A nanobody against the D-alanyl carrier protein of Bacillus mycoides

The surface this nanobody covers is mostly helical, a patch of hydrophobic and small polar side chains bordered by acidic ones. It belongs to the D-alanyl carrier protein of Bacillus mycoides.

The target sequence is: MAEFKEQVLDILEEVCENDIVKENLDVQLFEEGILDSFAVVSLLVEFQERLEIEVSISDFDRDEWATPNMVIKKLEEIR

The starting nanobody is: DVQLVESGGGSVQAGGSLRLSCAASGRPVSTLTMAWFRQAPGKEREFVVAIIVSLDIASYADSVKGRFTISVDNAKDTVYLQMNSLKPEDTAVYYCAAAPRPSKREGRYAYWGLGTQVTVSS

Folding the sequences together gives this model.
């Protein structure tokens, strides 16, 4: 419920170092330069450590994980 | 346990270049994320660059993009920071840091060198 979504958004904010991910859940993470390749790897590590969800870098599709809402949805489908 | 020793700091005129080295021991750098942070007088320590060595994926602070380049010599377990087009605002103590996992946040770095001074005069 809200706890999981809040955890994902906290991770996104911390890795991206940008509050916009909580203010606009449809912000384009890659097109706006919020995520780069380094940040993606950091994000996947945080997902495993804090949420116990493993996502490989090859499965992290820029088009399907493009916004905070899409990241939340993908993680909910996997968990 | 990881030990980090920086070298290569010094004084240079604006527009000049310096190359910093960070010799690591205890673990192969290929198992680490290696980073440079810097702290100017009276300021908080700030992120400069990090590299996930095994993946050769690096990220630079906006203030140094295009001027600084990180590189790794895995055989020597040594990380380098090539600093070109130096500006007076680059004046700081530069610290090499290491973490087992990627991050740009200094609190995630468990291993630190003692730092090397870089001074850029106008």
């Amino acid at each position: 419920m809200a706890e999981f979504k809040e955890q994902v958004l906290d991770i996104l904010e911390e890795v991206c170092e940008n509050d916009i991910v909580k203010e606009n859940l449809d912000v384009q993470l890659f097109e706006e330069g919020i995520l780069d390749s380094f940040a993606v790897v950091s994000l996947l590590v945080e997902f495993q450590e804090r949420l116990e969800i493993e996502v490989s870098i090859s499965d992290f599709d820029r088009d399907e994980w493009a916004t905070p809402n899409m990241v939340i949805k993908k993680l909910e489908e996997i968990r | 346990d990881v030990q980090l020793v920086e070298s290569g700091g010094g004084s240079v005129q604006a527009g000049g270049s310096l190359r910093l080295s960070c010799a690591a021991s205890g673990r192969p750098v290929s198992t680490l994320t290696m980073a440079w942070f810097r702290q100017a007088p009276g300021k908080e320590r700030e992120f400069v660059v990090a590299i996930i060595v095994s993946l050769d994926i690096a990220s630079y602070a906006d203030s140094v993009k295009g001027r600084f380049t990180i590189s790794v010599d895995n055989a020597k377990d040594t990380v380098y920071l090539q600093m070109n087009s130096l500006k007076p605002e680059d004046t700081a103590v530069y610290y090499c840091a290491a973490a087992p996992r990627p991050s740009k946040r200094e609190g995630r770095y468990a291993y630190w060198g003692l730092g090397t001074q870089v001074t850029v005069s106008s």

Every structure and effect described here is computed, and none is measured. Residues are numbered sequentially along each chain, without an antibody numbering scheme. Each step mutates the incumbent, the best design so far, and is judged against it.

At the start, the binder's T33 in CDR1 and A50, I52, I57 and S59 in CDR2 gather around target F38, as do P102 and K104 in CDR3. Basic CDR3 side chains pair with the target's acidic border.

1. The mutation is R to D at position 101, in CDR3, where the arginine lies against target V45 and E49 and forms a salt bridge with E49. Is the variant predicted to bind more or less avidly than the incumbent? About equally, so the incumbent stays. The nanobody adopts a different pose, in which D101 touches the target's I57 and hydrogen-bonds to its backbone. Because the pose changes, the tie says little about what the original salt bridge is worth.

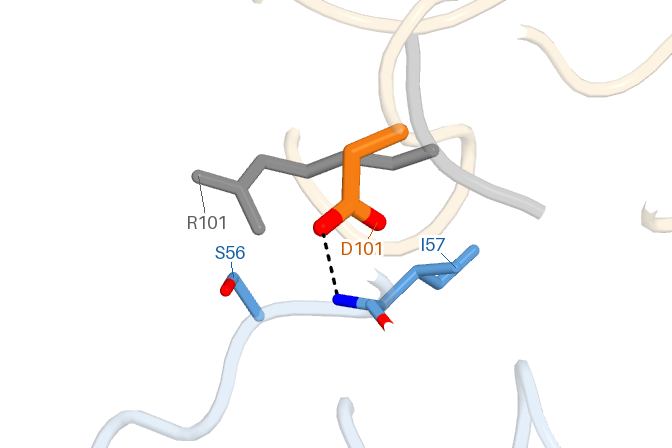
R to D at position 101 near target S56 and I57, with the old binder laid onto the new pose, the old side chain gray, the new one orange and target residues blue. Throughout, dashed lines are the polar contacts of just the one model drawn; the text goes by what most predictions agree on, which may be fewer bonds.

2. This step combines S to T at position 59 with K to R at position 104. The serine hydrogen-bonds to target D36, the lysine forms a salt bridge with it, and both touch target F38. What is the predicted effect on complex formation? It is favoured, and the pair enters the incumbent. T59 keeps both of the serine's contacts, while R104 loses the salt bridge and only grazes target E17 and F38. Threonine's extra methyl may steady the hydrogen bond, but neither mutation can be credited alone.

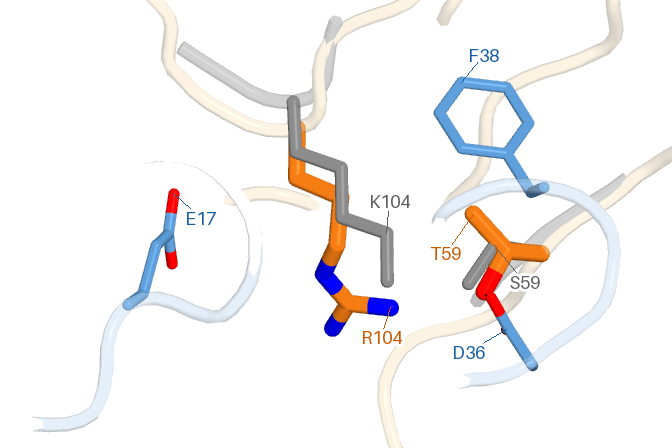
S to T at position 59 and K to R at position 104, with target E17, D36 and F38.

3. In the incumbent, the binder's R105 now only brushes target E14 and E17. Is any binding benefit expected from R to K at position 105? Neither benefit nor harm, and the arginine stays. K105 rests more fully against both glutamates but forms no salt bridge, which suggests that the choice between these basic side chains matters little here.

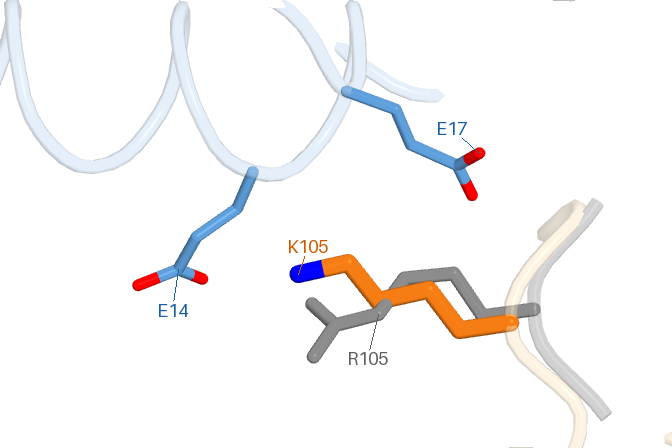
R to K at position 105, with target E14 and E17.

4. The binder's I52, in CDR2, sits against target F38 and V41. With I to G at position 52, does predicted binding become more or less avid? Far less avid, and the mutation is dropped. The variant has no reliable placement on the target, so its contacts cannot be read. Glycine probably leaves a hollow over the hydrophobic patch and may also loosen the loop.

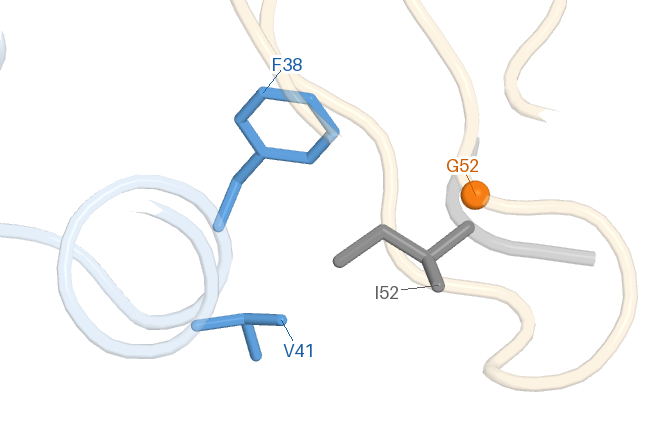
I to G at position 52, with target F38 and V41.

5. The same isoleucine, covering target F38 and V41, now becomes aromatic through I to F at position 52. How should complex formation respond? It is predicted to be strongly disfavoured, and I52 stays. F52 touches the same two residues, so the contacts alone do not explain the loss. Taken with the glycine result, it suggests a space that suits a branched, medium-sized side chain better than a ring or none at all.

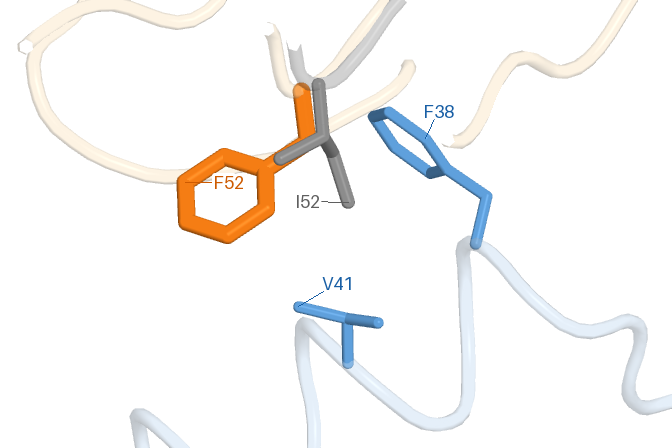
I to F at position 52, with target F38 and V41.

6. This step pairs T to S at position 59 with R to K at position 101. The threonine hydrogen-bonds to target D36 and touches F38, while the arginine contacts target V45 and forms a salt bridge with E49. Do the two bring any predicted benefit? None: the pair is a liability and is discarded. Both new residues keep those contacts, and the binder's R104 even settles against F38. The contacts offer no explanation, and either mutation, or both, could be responsible.

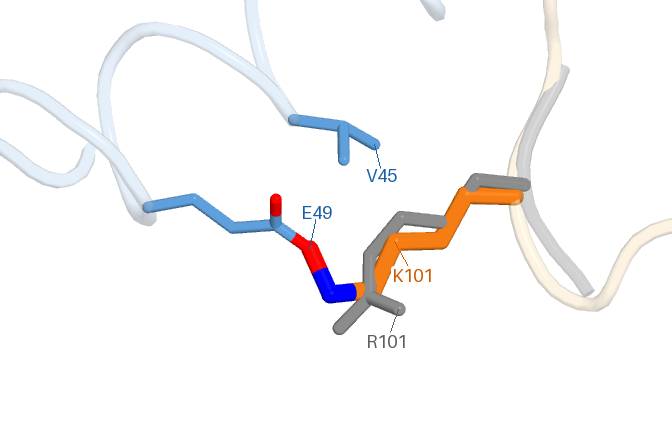
R to K at position 101, with target V45 and E49.

7. The binder's L55, in CDR2, leans on target V41. Would L to A at position 55 raise or lower the predicted affinity? It lowers it, and the leucine is kept. A55 makes no lasting contact with the target, probably because a methyl group is too short to reach the valine.

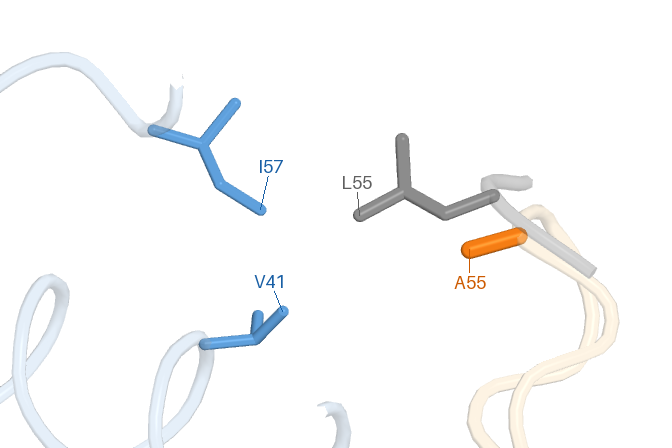
L to A at position 55, with the target's V41 and I57.

8. The binder's own I57, also in CDR2, rests on target S37 and F38. What does I to W at position 57 do to the modelled complex? It strongly disfavours it, so the incumbent stands. No dependable pose emerges. A plausible inference is that the large indole cannot fit where isoleucine lies close against the target's helix.

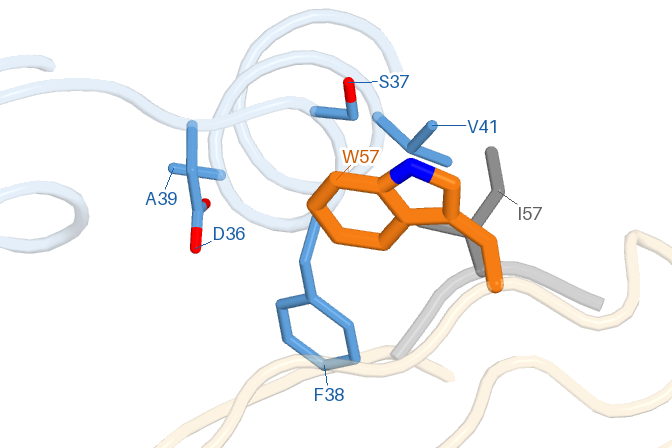
I to W at binder position 57, with the variant laid onto the earlier design's pose beside target D36, S37, F38, A39 and V41.

9. Here T to I at position 59 comes with R to P at position 105. The threonine contacts target D36 and F38, and the arginine skims target E14 and E17. Is there a predicted gain in binding? No, there is a large loss, and both are dropped. The variant cannot be placed with confidence. Isoleucine lacks a hydroxyl to offer D36, and proline restricts the CDR3 backbone, but this step cannot separate the two effects.

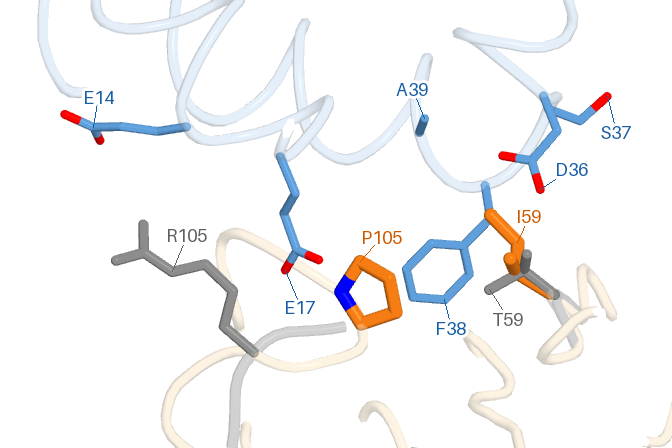
T to I at position 59 and R to P at position 105, with the variant laid onto the earlier design's pose near target E14, E17, D36 and F38.

10. The binder's S103, in CDR3, makes only glancing contact with target F38. Is S to W at position 103 expected to make binding more or less avid? More avid, and the variant becomes the incumbent. W103 lies against target E14, V15 and E46, and the polar contacts around it shift. The binder's R101 moves its salt bridge from target E49 to E46, R108 moves its own from E46 to E14, and R105 gains a backbone hydrogen bond with E17. The indole probably covers surface that serine leaves open, including the valine and the nonpolar stems of the glutamates.

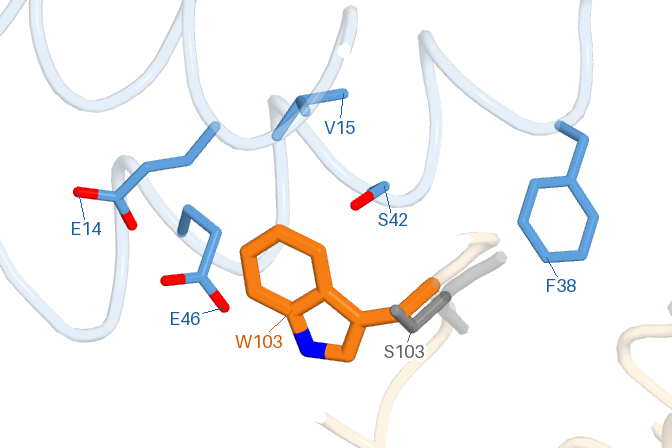
S to W at position 103, with target E14, V15, F38, S42 and E46.

11. The binder's I51, in CDR2, scarcely reaches target F38. What is the forecast for complex formation after I to L at position 51? It is essentially unaffected, and the isoleucine stays. L51 is just as marginal, so this conservative swap probably changes little that the target encounters.

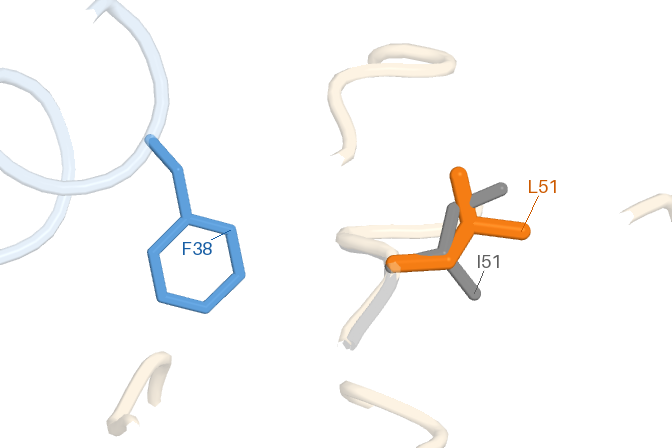
I to L at position 51, with target F38.

12. The binder's T33, in CDR1, presses against target F38. Does T to V at position 33 offer any predicted benefit? None: it is a severe liability and is rejected. V33 still touches F38, so the contacts do not account for the result. Valine has nearly threonine's shape but lacks its hydroxyl, which may help to organize the binder's own loops.

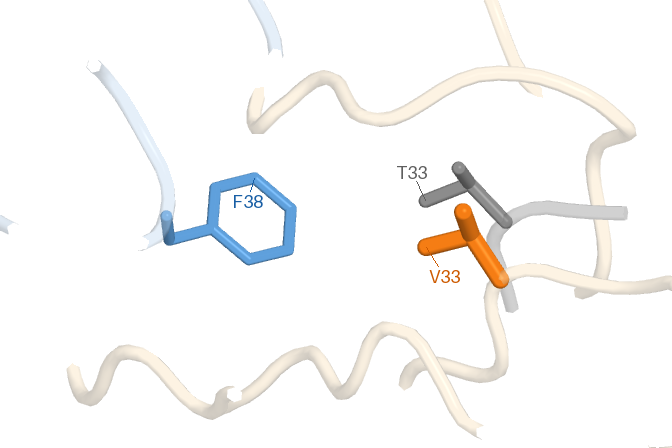
T to V at position 33, with target F38.

13. The binder's R105 now rests on target E17 and shares a backbone hydrogen bond with it. With R to D at position 105, is the predicted grip tighter or looser? Tighter, and the mutation is carried forward. D105 keeps the hydrogen bond, although it brings a negative charge close to E17. The contacts do not explain the gain. Together with the neutral lysine swap, it suggests that this position does not need a positive charge.

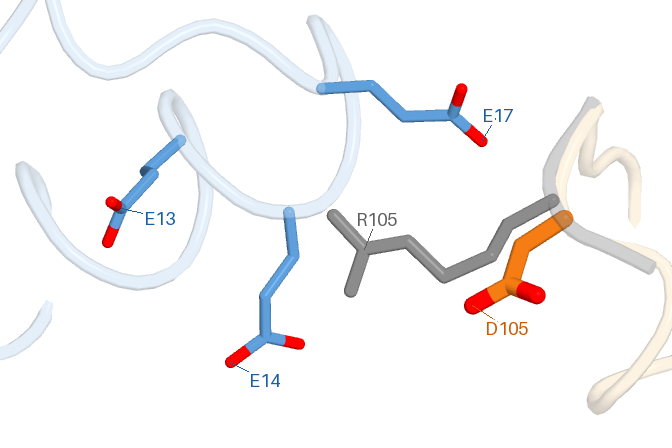
R to D at position 105, with target E13, E14 and E17.

14. The binder's W103 covers target E14, V15 and E46. With D105 in place, what does W to S at position 103 mean for complex formation? It is predicted to be strongly disfavoured, and the tryptophan stays. S103 merely grazes target F38. The salt bridges of the binder's R101 and R108 return to target E49 and E46 respectively, and D105 is no longer close to the charge of E17. This reversal supports the idea that tryptophan both adds packing and sets the arrangement of the neighbouring arginines.

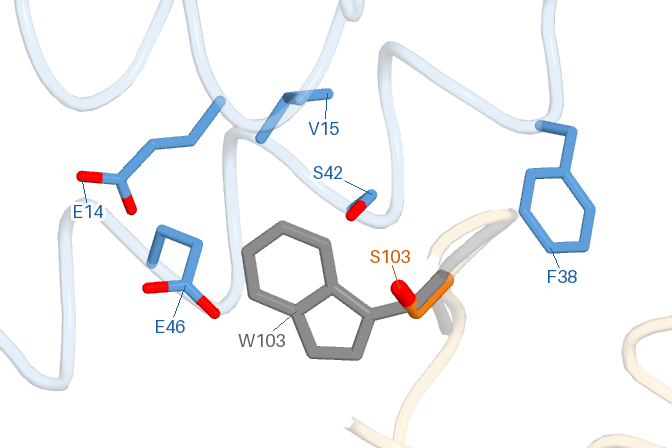
W to S at position 103, with target E14, V15, F38, S42 and E46.

15. The binder's P102, in CDR3, nestles among target F38, V41, S42 and V45, with a backbone hydrogen bond to S42. Should P to V at position 102 bring any benefit? No, the predicted harm is large, and the proline is kept. The variant finds no trustworthy pose. Valine is also hydrophobic, so the likely loss is the ring, which fits compactly and holds the loop in shape.

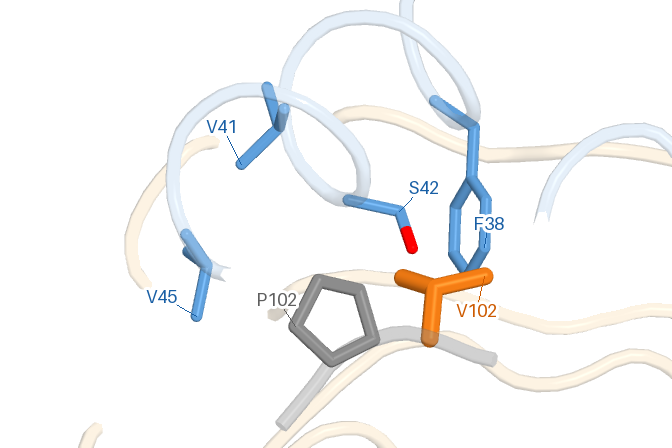
P to V at position 102, with the variant laid onto the earlier design's pose beside target F38, V41, S42 and V45.

16. The mutation I to F at position 52 returns, now alongside W103 and D105, with the isoleucine still on target F38 and V41. Is predicted binding more or less avid in this setting? Far less avid again, so the incumbent stands. F52 touches the same residues, but the binder's P102 loses contact with target V45, and D105 no longer sits near the charge of E17. The bulkier ring may nudge CDR3 out of place.

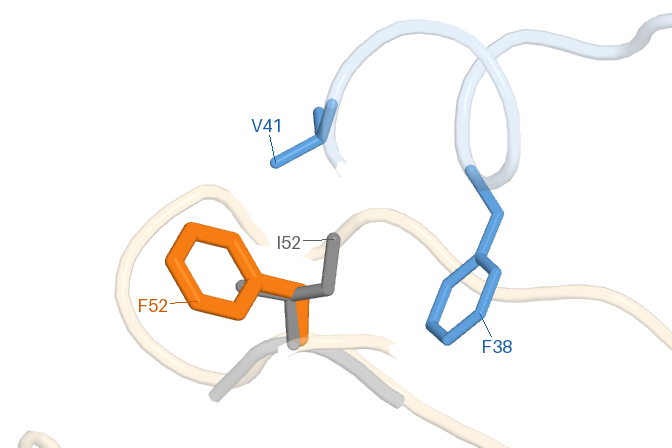
I to F at position 52, with target F38 and V41.

The best design overall comes from step 13. It carries S to T at position 59, S to W at position 103, K to R at position 104 and R to D at position 105. It is predicted to bind far better than the start, and its interface is modelled with confidence.

Its sequence is: DVQLVESGGGSVQAGGSLRLSCAASGRPVSTLTMAWFRQAPGKEREFVVAIIVSLDIATYADSVKGRFTISVDNAKDTVYLQMNSLKPEDTAVYYCAAAPRPWRDEGRYAYWGLGTQVTVSS

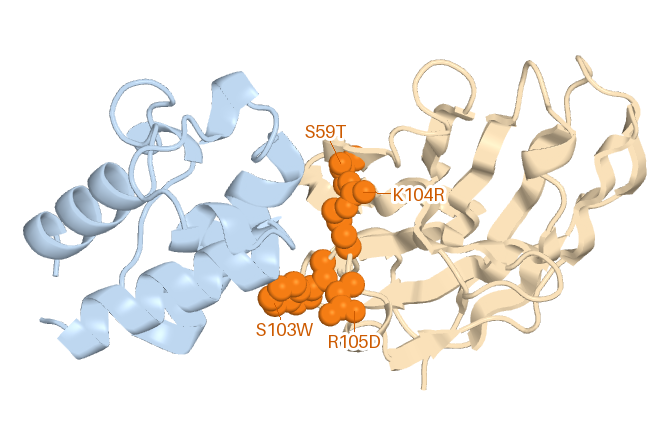
The whole final complex, with the target pale blue, the binder pale orange and the side chains that differ from the start as orange spheres.

For this target, the predictions favour a close-fitting cover over F38 and V41, supplied by the binder's T33, A50, I52, L55, I57 and P102. They prefer threonine at 33, isoleucine at 52 and 57, leucine's reach at 55 and proline's rigid ring at 102. Threonine at 59 offers a hydroxyl to target D36, although it is never tested alone. The clearest room for bulk is at 103, where tryptophan covers target E14, V15 and E46, flanked by arginines at 101 and 108 that pair with E46 and E14. An acidic border does not call for positive charge everywhere, since aspartate is favoured over arginine at 105.

The predictions argue against large aromatics at 52 or 57, against trimming the side chains at 52, 55 or 103, and against valine at 33 or 102, however conservative it looks.